The target is a DUF3297 family protein from Moritella, possibly a single domain of it: MNDTTSKPALPDHLSGNPRSPHHDEAVFQFDIGIMLNGKERFDVEEYCISEGWVKVPSHKALDRRGQPLMMTMKGKVEAFYK

The starting antibody Fv, numbered sequentially along each chain, is: VH: QVQLVQSGAEVKKPGSSVKVSCKASGGRLILFLISWVRQAPGQGLEWMGWIFSILDMINYAQKFQGRVIITADESSNTAYMELNSLKSEDTAVYYCAKGANDEVVIDLEGFDAYADIWGQGTMVTVSS VL: DIVLTQTPLSLPVSLGDQASISCRSSQSLLSSNGNTYLHWYLQKPGQSPKLLIYKASNRASGVPDRFSGSGSGTDFTLKISRVEAEDLGVYFCSQFRGFGPMTFGAGTKLELK

In silico complex, binder last:
Amino acid sequence: MNDTTSKPALPDHLSGNPRSPHHDEAVFQFDIGIMLNGKERFDVEEYCISEGWVKVPSHKALDRRGQPLMMTMKGKVEAFYK
Amino acid sequence: QVQLVQSGAEVKKPGSSVKVSCKASGGRLILFLISWVRQAPGQGLEWMGWIFSILDMINYAQKFQGRVIITADESSNTAYMELNSLKSEDTAVYYCAKGANDEVVIDLEGFDAYADIWGQGTMVTVSS
Amino acid sequence: DIVLTQTPLSLPVSLGDQASISCRSSQSLLSSNGNTYLHWYLQKPGQSPKLLIYKASNRASGVPDRFSGSGSGTDFTLKISRVEAEDLGVYFCSQFRGFGPMTFGAGTKLELK
């Protein structure tokens, strides 16, 4: 019995940036939810479950290149398909 | 090498307001948790509030809720504490202090928010 | 609200003595991340407070090794193995892990007999 349409397992480390080595096109065919300390976040650009962090852009500050400053929020990370 | 330099001493009348500044050098102030702590003559340290600009968070001690306004300005790299409706018991040295935290890494279960650098203090005297 | 109770409030010593200062918290200061957010400051006469010990037992940069912090949960101790003249002043314990209120103990004045 084959189920070739099954959703791939979500990786431990995933980036939304296509140029990142942690980008995975197969998972982005589906809607992904991220929990940080039991509260869903909608602004996550990158996560790592085993290391326990998410990366989110600041809406308040820019980096030296004029891009939103990226912050690392540490806690218990869970990823799931919606 | 972060340093915090505060504005000079002030003498105020009861009922007026004071605004103390705290200018940072050697780092971006909006990335630090900045606390305001006062000390009346011969007394201990009393926390007034903190601002953590990068997260848009401010917390005031209940005692000062409604009388204190804490702000930060990125362009001048300066934090401010304004205390309104001054009374004689507000006579104190007012300190700003910065959290030791990593500028862009924040642990939600606790982070290095303890004050590793303090300003020199600003004496505010309230007398009738 | 967390209450920190320091004892003693005044500690007269001779130079070279060992000194011990206690701080008791009304609630555990141990976080689920494994850190204990109890800190110690020294305020010398006429100066701003300066960080001595952070997270119960870690010496801040430049702090001599005659200072040590210990304890966990609710009971904490600062020890000075051999008091020197520059150690005189008021010692404050403090709790703060970010996001909530910052709290200080009432202080312990270390002074010459």

Nothing here was measured in a lab; every structure and every outcome is a computed prediction.

What happens when the starting design takes VH Ile30→Arg and Leu108→Arg?

Result: Predicted binding is much weaker, and the model finds no reliable arrangement of the complex. In CDR-H1, Ile30 only grazed target Ala61. In CDR-H3, Leu108 lay against target Leu36 and Met73 and made a backbone hydrogen bond with Lys74. Added positive charge may suit this lysine-bearing surface poorly, but either substitution could be responsible.

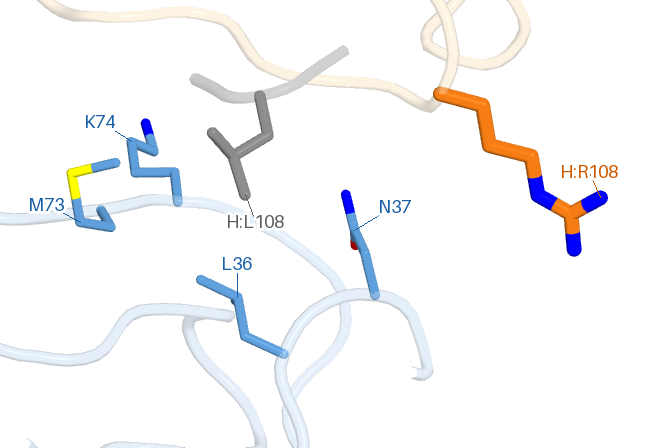
VH Leu108→Arg overlaid on the earlier pose near target Leu36, Asn37, Met73 and Lys74, with the old side chain gray, the new one orange and target residues blue. Dashes in these pictures mark polar contacts in a single prediction; some don't hold up in repeat predictions, and the text doesn't count them.

How does a candidate with VH Ser53→His and Ile106→Tyr fare?

Result: Predicted binding is essentially unchanged, so the starting design stays. In CDR-H2, His53 rests against target Lys60, which serine hardly reached. In CDR-H3, Tyr106 keeps isoleucine's backbone hydrogen bonds to target Thr72 and Lys74 and extends its side-chain contact from Met73 to Met71. Extra contact does not automatically help.

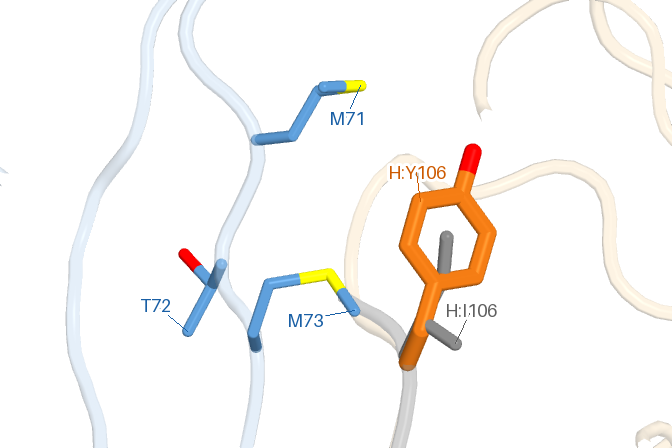
VH Ile106→Tyr beside target Met71, Thr72 and Met73.

What follows from VH Ile30→Tyr, Leu31→Pro and Ile54→Val?

Result: The candidate is far less likely to bind, by the model, and cannot be placed with confidence. Leu31 had covered target Leu69, and Ile54 target Met71. Proline may distort CDR-H1, valine shortens a hydrophobic contact, and tyrosine adds bulk near target Ala61; their effects cannot be separated.

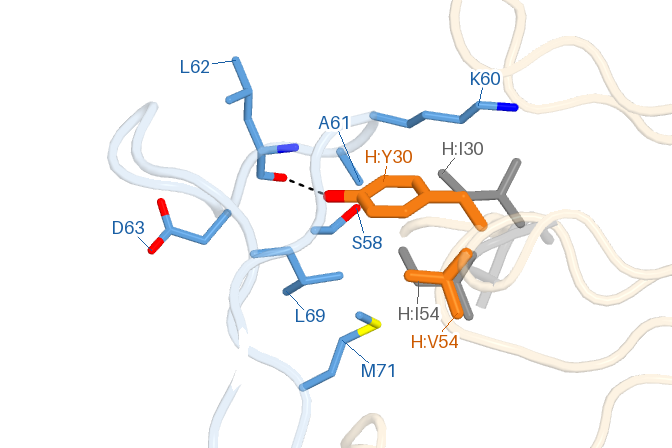
VH Ile54→Val and Ile30→Tyr near target Lys60, Ala61, Leu69 and Met71.

What about VH Ile106→Val with Asp107→His?

Result: This is a large predicted loss, with no dependable pose. Ile106 sat on target Met73, and Asp107 against target Lys74. Valine offers less hydrophobic surface, while histidine removes a negative charge beside a lysine, so both could contribute.

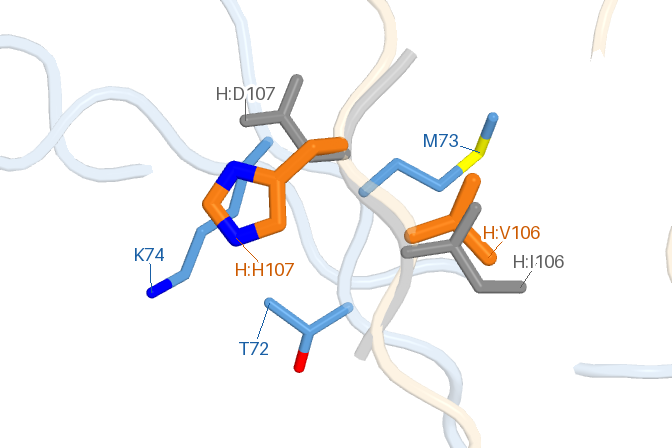
VH Ile106→Val and Asp107→His with target Thr72, Met73 and Lys74.

How do VH Val104→Ile and Val105→Ile affect the complex?

Result: They are predicted to destabilize it. In CDR-H3, Ile104 keeps the contact with target Leu69 and the backbone bond to Thr72, and also reaches Met71. Ile105 meets target Thr72 and Lys74 just as valine did. These contacts do not explain the loss.

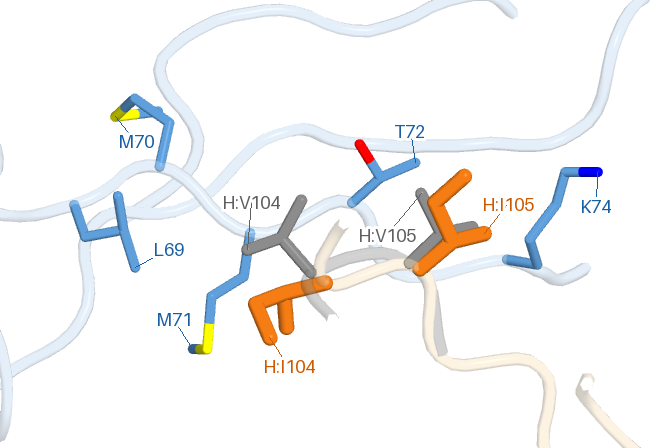
VH Val104→Ile and Val105→Ile along target Leu69, Met71, Thr72 and Lys74.

What comes of combining VH Leu31→Ile, Val104→Leu and Leu108→Arg?

Result: Predicted binding is stronger, and all three substitutions carry forward into the best design so far. Leu104 trades target Leu69 for Met71, a suitably hydrophobic partner, and keeps its backbone bond to Thr72. Ile31 only brushes target Leu69. Arg108 gives up leucine's contacts and lies against target Asn37. Elsewhere, VH Ile30 settles onto target Ala61, and VH Ser53 gains a backbone hydrogen bond to target Lys60.

No single substitution can take the credit. Since Arg108 is tolerated here, Arg30 becomes the likelier problem in the first candidate, although the backgrounds differ.

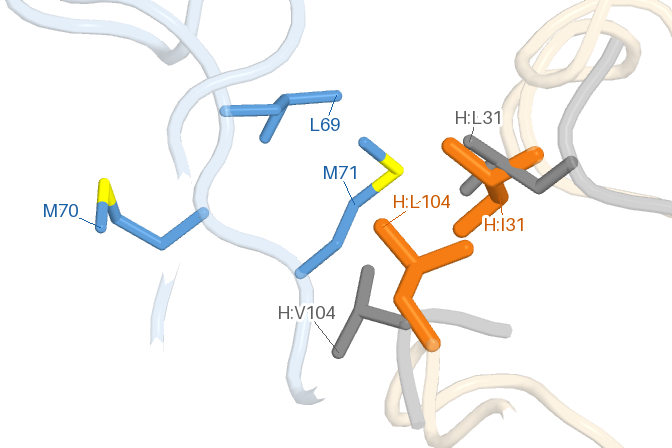
VH Val104→Leu and Leu31→Ile near target Leu69, Met70 and Met71.

How does that design respond to VH Ile30→Asn, Ile31→Thr and Leu55→Val?

Result: Predicted binding falls sharply, and the pose becomes uncertain. Ile30 had rested on target Lys60 and Ala61, Ile31 near Leu69, and Leu55 on Met71. All three replacements are more polar or shorter, which plausibly thins the hydrophobic cover from CDR-H1 and CDR-H2.

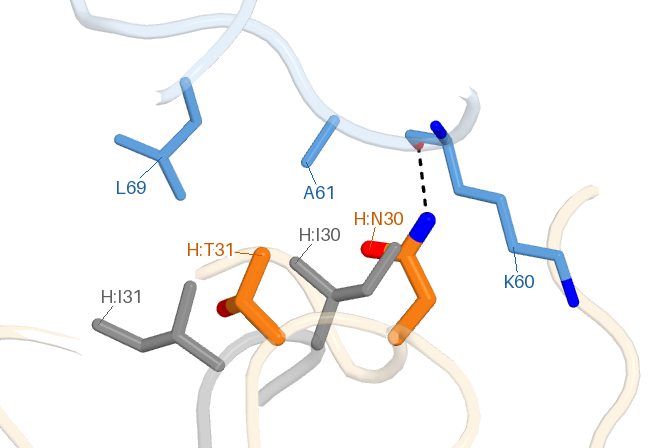
VH Ile30→Asn and Ile31→Thr near target Lys60, Ala61 and Leu69.

What is the effect of VH Arg28→Lys, Leu104→Glu and Ile106→Pro?

Result: The complex is predicted to be greatly destabilized, with no trustworthy structure. Proline lacks an amide hydrogen, so it cannot keep isoleucine's full backbone pairing with target Thr72 and Lys74. Glutamate brings a charge to where Leu104 met target Met71. In CDR-H1, lysine may not reproduce Arg28's hydrogen bond to the target Leu62 backbone.

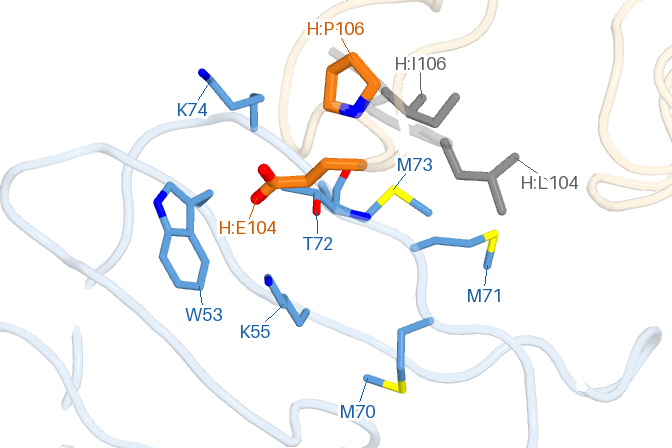
VH Ile106→Pro and Leu104→Glu overlaid on the earlier pose, along target Met70 to Lys74.

And if VH Arg28→Lys comes with Ile54→Leu and Asp56→Leu?

Result: The model rates binding far less likely and settles on no clear pose. In CDR-H2, leucine cannot replace Asp56's salt bridge to target Lys60, a plausible cause. However, reshaping Ile54 against target Ser58 and Met71, or disturbing Arg28's hydrogen bond, could also matter.

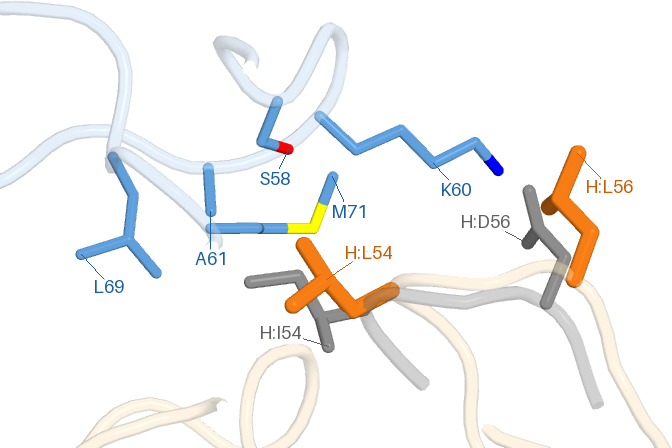
VH Ile54→Leu and Asp56→Leu near target Ser58, Lys60 and Met71.

Where do VH Ser53→Arg and Ile106→Phe lead?

Result: They are predicted to strengthen binding, and both join the best design so far. Phe106 preserves the backbone bonds to target Thr72 and Lys74 and spans Met71 and Met73, whereas isoleucine covered only Met73. Aromatic rings pair well with methionine. Yet Tyr106 made the same contacts without a gain, so the missing hydroxyl or the accompanying substitutions may matter.

Arg53 loses serine's backbone bond and puts a positive charge near target Lys60, while VH Leu55 slips off target Met71. Neither looks helpful, making Phe106 the likelier source of the gain.

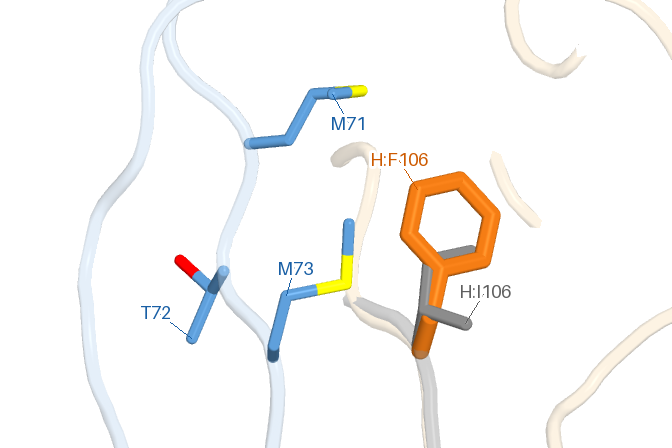
VH Ile106→Phe beside target Met71, Thr72 and Met73.

What do VH Arg28→His, Ile31→Lys and Arg108→Asn do?

Result: Predicted binding is weaker. His28 loses arginine's hydrogen bond to the target Leu62 backbone and finds no lasting partner, perhaps because it is too short. Lys31 leans on target Leu69 more than isoleucine did, and Asn108, like arginine in this design, hardly reaches target Asn37. The lost hydrogen bond is the most evident explanation.

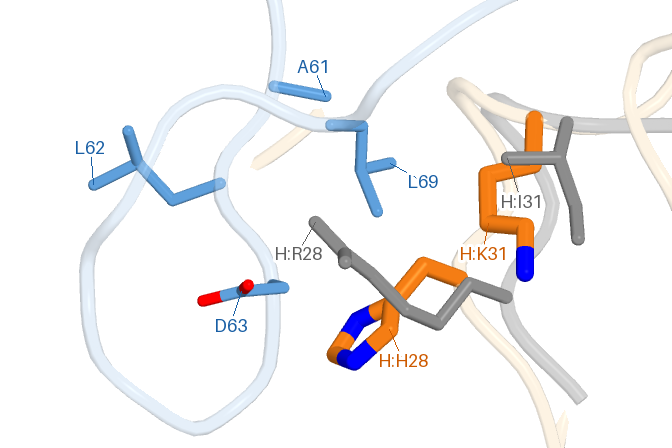
VH Arg28→His and Ile31→Lys near target Leu62, Asp63 and Leu69.

What happens with VH Leu104→Val and Phe106→Ile?

Result: Restoring these starting residues brings a large predicted loss. The backbone bonds survive, but Val104 no longer reaches target Leu69, which Leu104 covers in the best design so far, and Ile106 lets go of target Met71. Backbone pairing apparently needs side-chain packing to support it.

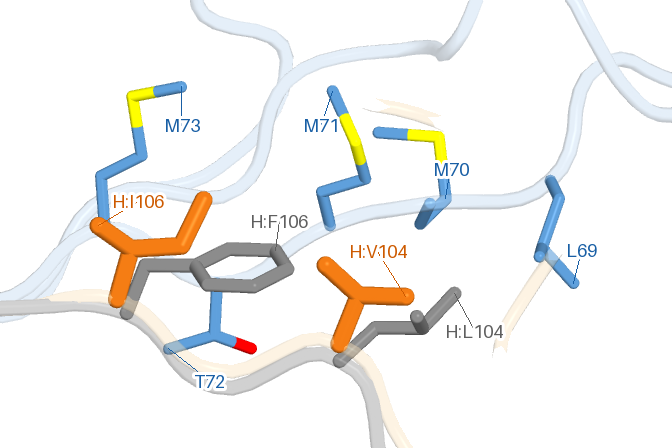
VH Phe106→Ile and Leu104→Val along target Leu69 to Met73.

How does a candidate carrying VH Arg53→Lys, Leu104→Asp and Phe106→Pro compare?

Result: It is far less likely to bind, by the model, and has no convincing pose. Lys53 retains the positive charge that sat near target Lys60. The likelier damage lies in CDR-H3, where aspartate is poorly matched to target Leu69 and Met71, and proline removes both the ring over the methionines and a backbone hydrogen-bond donor.

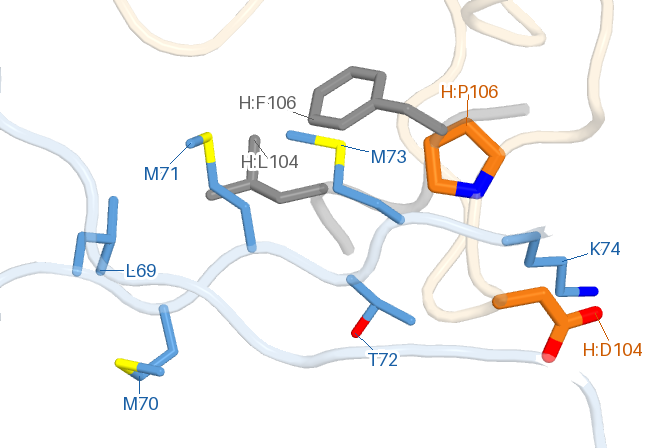
VH Phe106→Pro and Leu104→Asp overlaid on the earlier pose, along target Leu69 to Lys74.

What about VH Ile31→Leu together with Leu104→Tyr?

Result: The pair is predicted to weaken binding. Tyr104 keeps leucine's contacts with target Leu69 and Met71 and its backbone bond to Thr72. Leu31 skims target Ala61 and Leu69, little different from isoleucine. The contacts reveal no cause, though a bulky ring may fit position 104 less well.

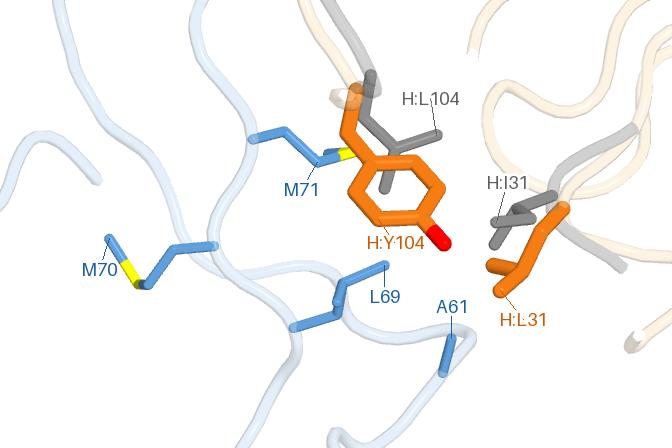
VH Leu104→Tyr and Ile31→Leu near target Ala61, Leu69 and Met71.

What follows from VH Leu55→Lys, Val105→Phe and Arg108→Pro?

Result: Predicted binding is much weaker, and no reliable pose emerges. Val105 had nestled against target Thr72 and Lys74, where phenylalanine may be too large. Leu55 and Arg108 had only marginal contact with target Met71 and Asn37, respectively, but lysine adds charge and proline could bend CDR-H3.

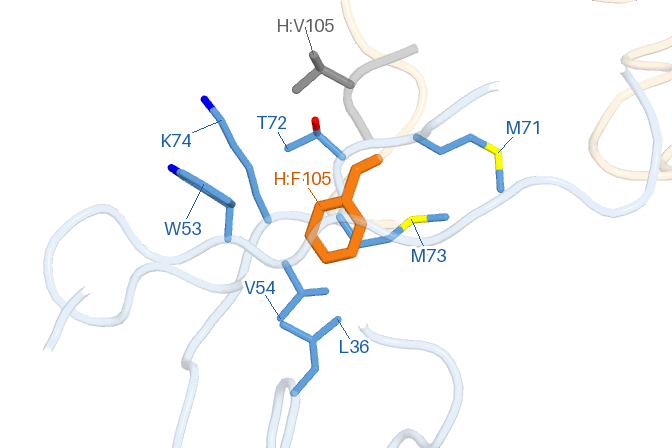
VH Val105→Phe overlaid on the earlier pose, near target Trp53, Thr72 and Lys74.

How do VH Arg28→Ile, Asp56→Glu and Leu104→Met fare?

Result: They are predicted to destabilize the complex severely, leaving its arrangement unresolved. Isoleucine's side chain cannot replace Arg28's hydrogen bond to target Leu62. Glutamate keeps Asp56's charge but may misalign the salt bridge to target Lys60, and methionine is more flexible than the leucine that covered target Leu69 and Met71. Any of these could contribute.

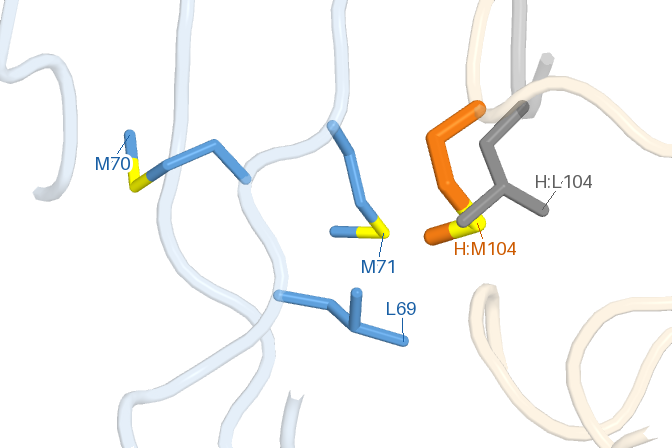
VH Leu104→Met beside target Leu69, Met70 and Met71.

What happens when VH Ile31→Leu is paired with Leu104→Val?

Result: This is a predicted loss. Leu31 now rests on target Leu69, and Val104 keeps leucine's partners, but VH Ile30 loses target Ala61 and VH Ile54 loses target Ser58, suggesting a shift in the neighboring loops. The loss was larger when Val104 came with Ile106, which points to the value of Phe106.

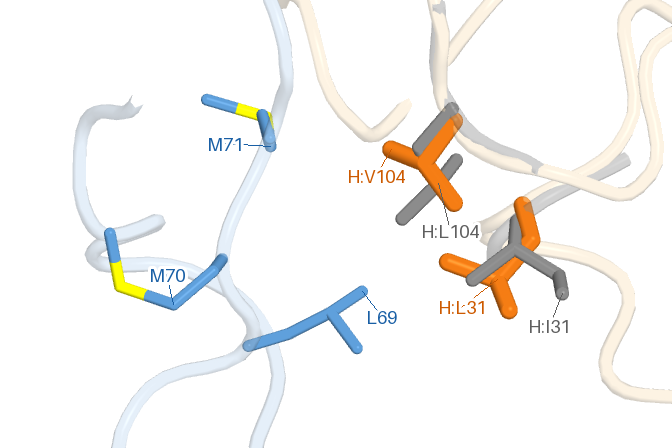
VH Leu104→Val and Ile31→Leu near target Leu69, Met70 and Met71.

What is the effect of VH Ile30→Leu, Val105→Lys and Phe106→Ile?

Result: Predicted binding drops steeply. Leu30 preserves the contacts with target Lys60 and Ala61. Lys105 loses valine's hold on target Lys74, possibly through charge repulsion, and only grazes Thr72. Ile106 again gives up target Met71, and renewed contact there from VH Leu55 does not make up for the changes.

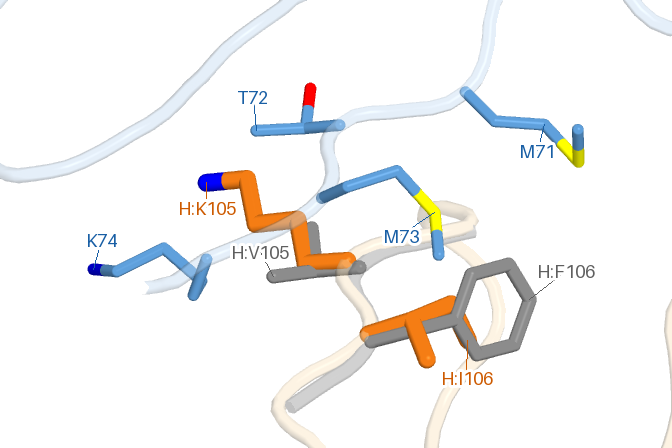
VH Phe106→Ile and Val105→Lys along target Met71 to Lys74.

The best design overall carries VH Leu31→Ile, Ser53→Arg, Val104→Leu, Ile106→Phe and Leu108→Arg, with VL unchanged. Its interface is modelled with confidence, and its predicted binding is much stronger than at the start: VH: QVQLVQSGAEVKKPGSSVKVSCKASGGRLIIFLISWVRQAPGQGLEWMGWIFRILDMINYAQKFQGRVIITADESSNTAYMELNSLKSEDTAVYYCAKGANDELVFDREGFDAYADIWGQGTMVTVSS VL: DIVLTQTPLSLPVSLGDQASISCRSSQSLLSSNGNTYLHWYLQKPGQSPKLLIYKASNRASGVPDRFSGSGSGTDFTLKISRVEAEDLGVYFCSQFRGFGPMTFGAGTKLELK

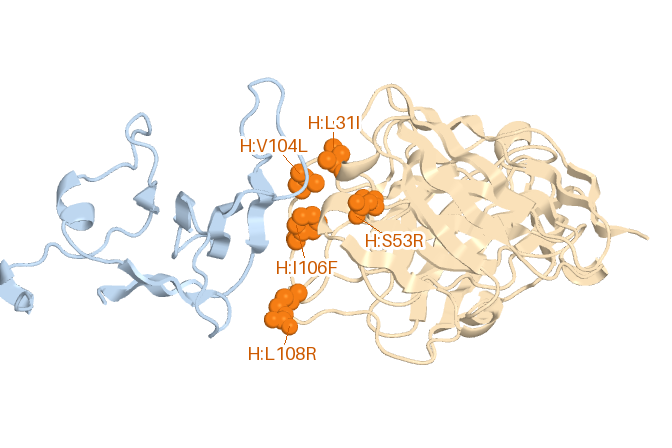
The whole final complex, with the target pale blue, the binder pale orange and side chains that differ from the start as orange spheres.

Against this target, the predictions favor a CDR-H3 that pairs its backbone with the target strand at Thr72 and Lys74 and covers the adjacent hydrophobic side chains. That means leucine at VH 104 over target Leu69 and Met71, compact valine at VH 105, phenylalanine at VH 106 across target Met71 and Met73, and aspartate at VH 107 beside target Lys74.

Around this core, they favor VH Arg28 hydrogen-bonding to the target Leu62 backbone, VH Asp56 forming a salt bridge with target Lys60, and isoleucines at VH 30 and 54 against target Ala61 and Met71, respectively. Arginines at VH 53 and 108 are tolerated, with no clear benefit of their own.

The predictions argue against proline in the contacting loops, charged residues at VH 104 or 105, shrinking VH Phe106, and replacing VH Arg28 or Asp56. Because every candidate combined substitutions, these preferences remain inferences from the whole series.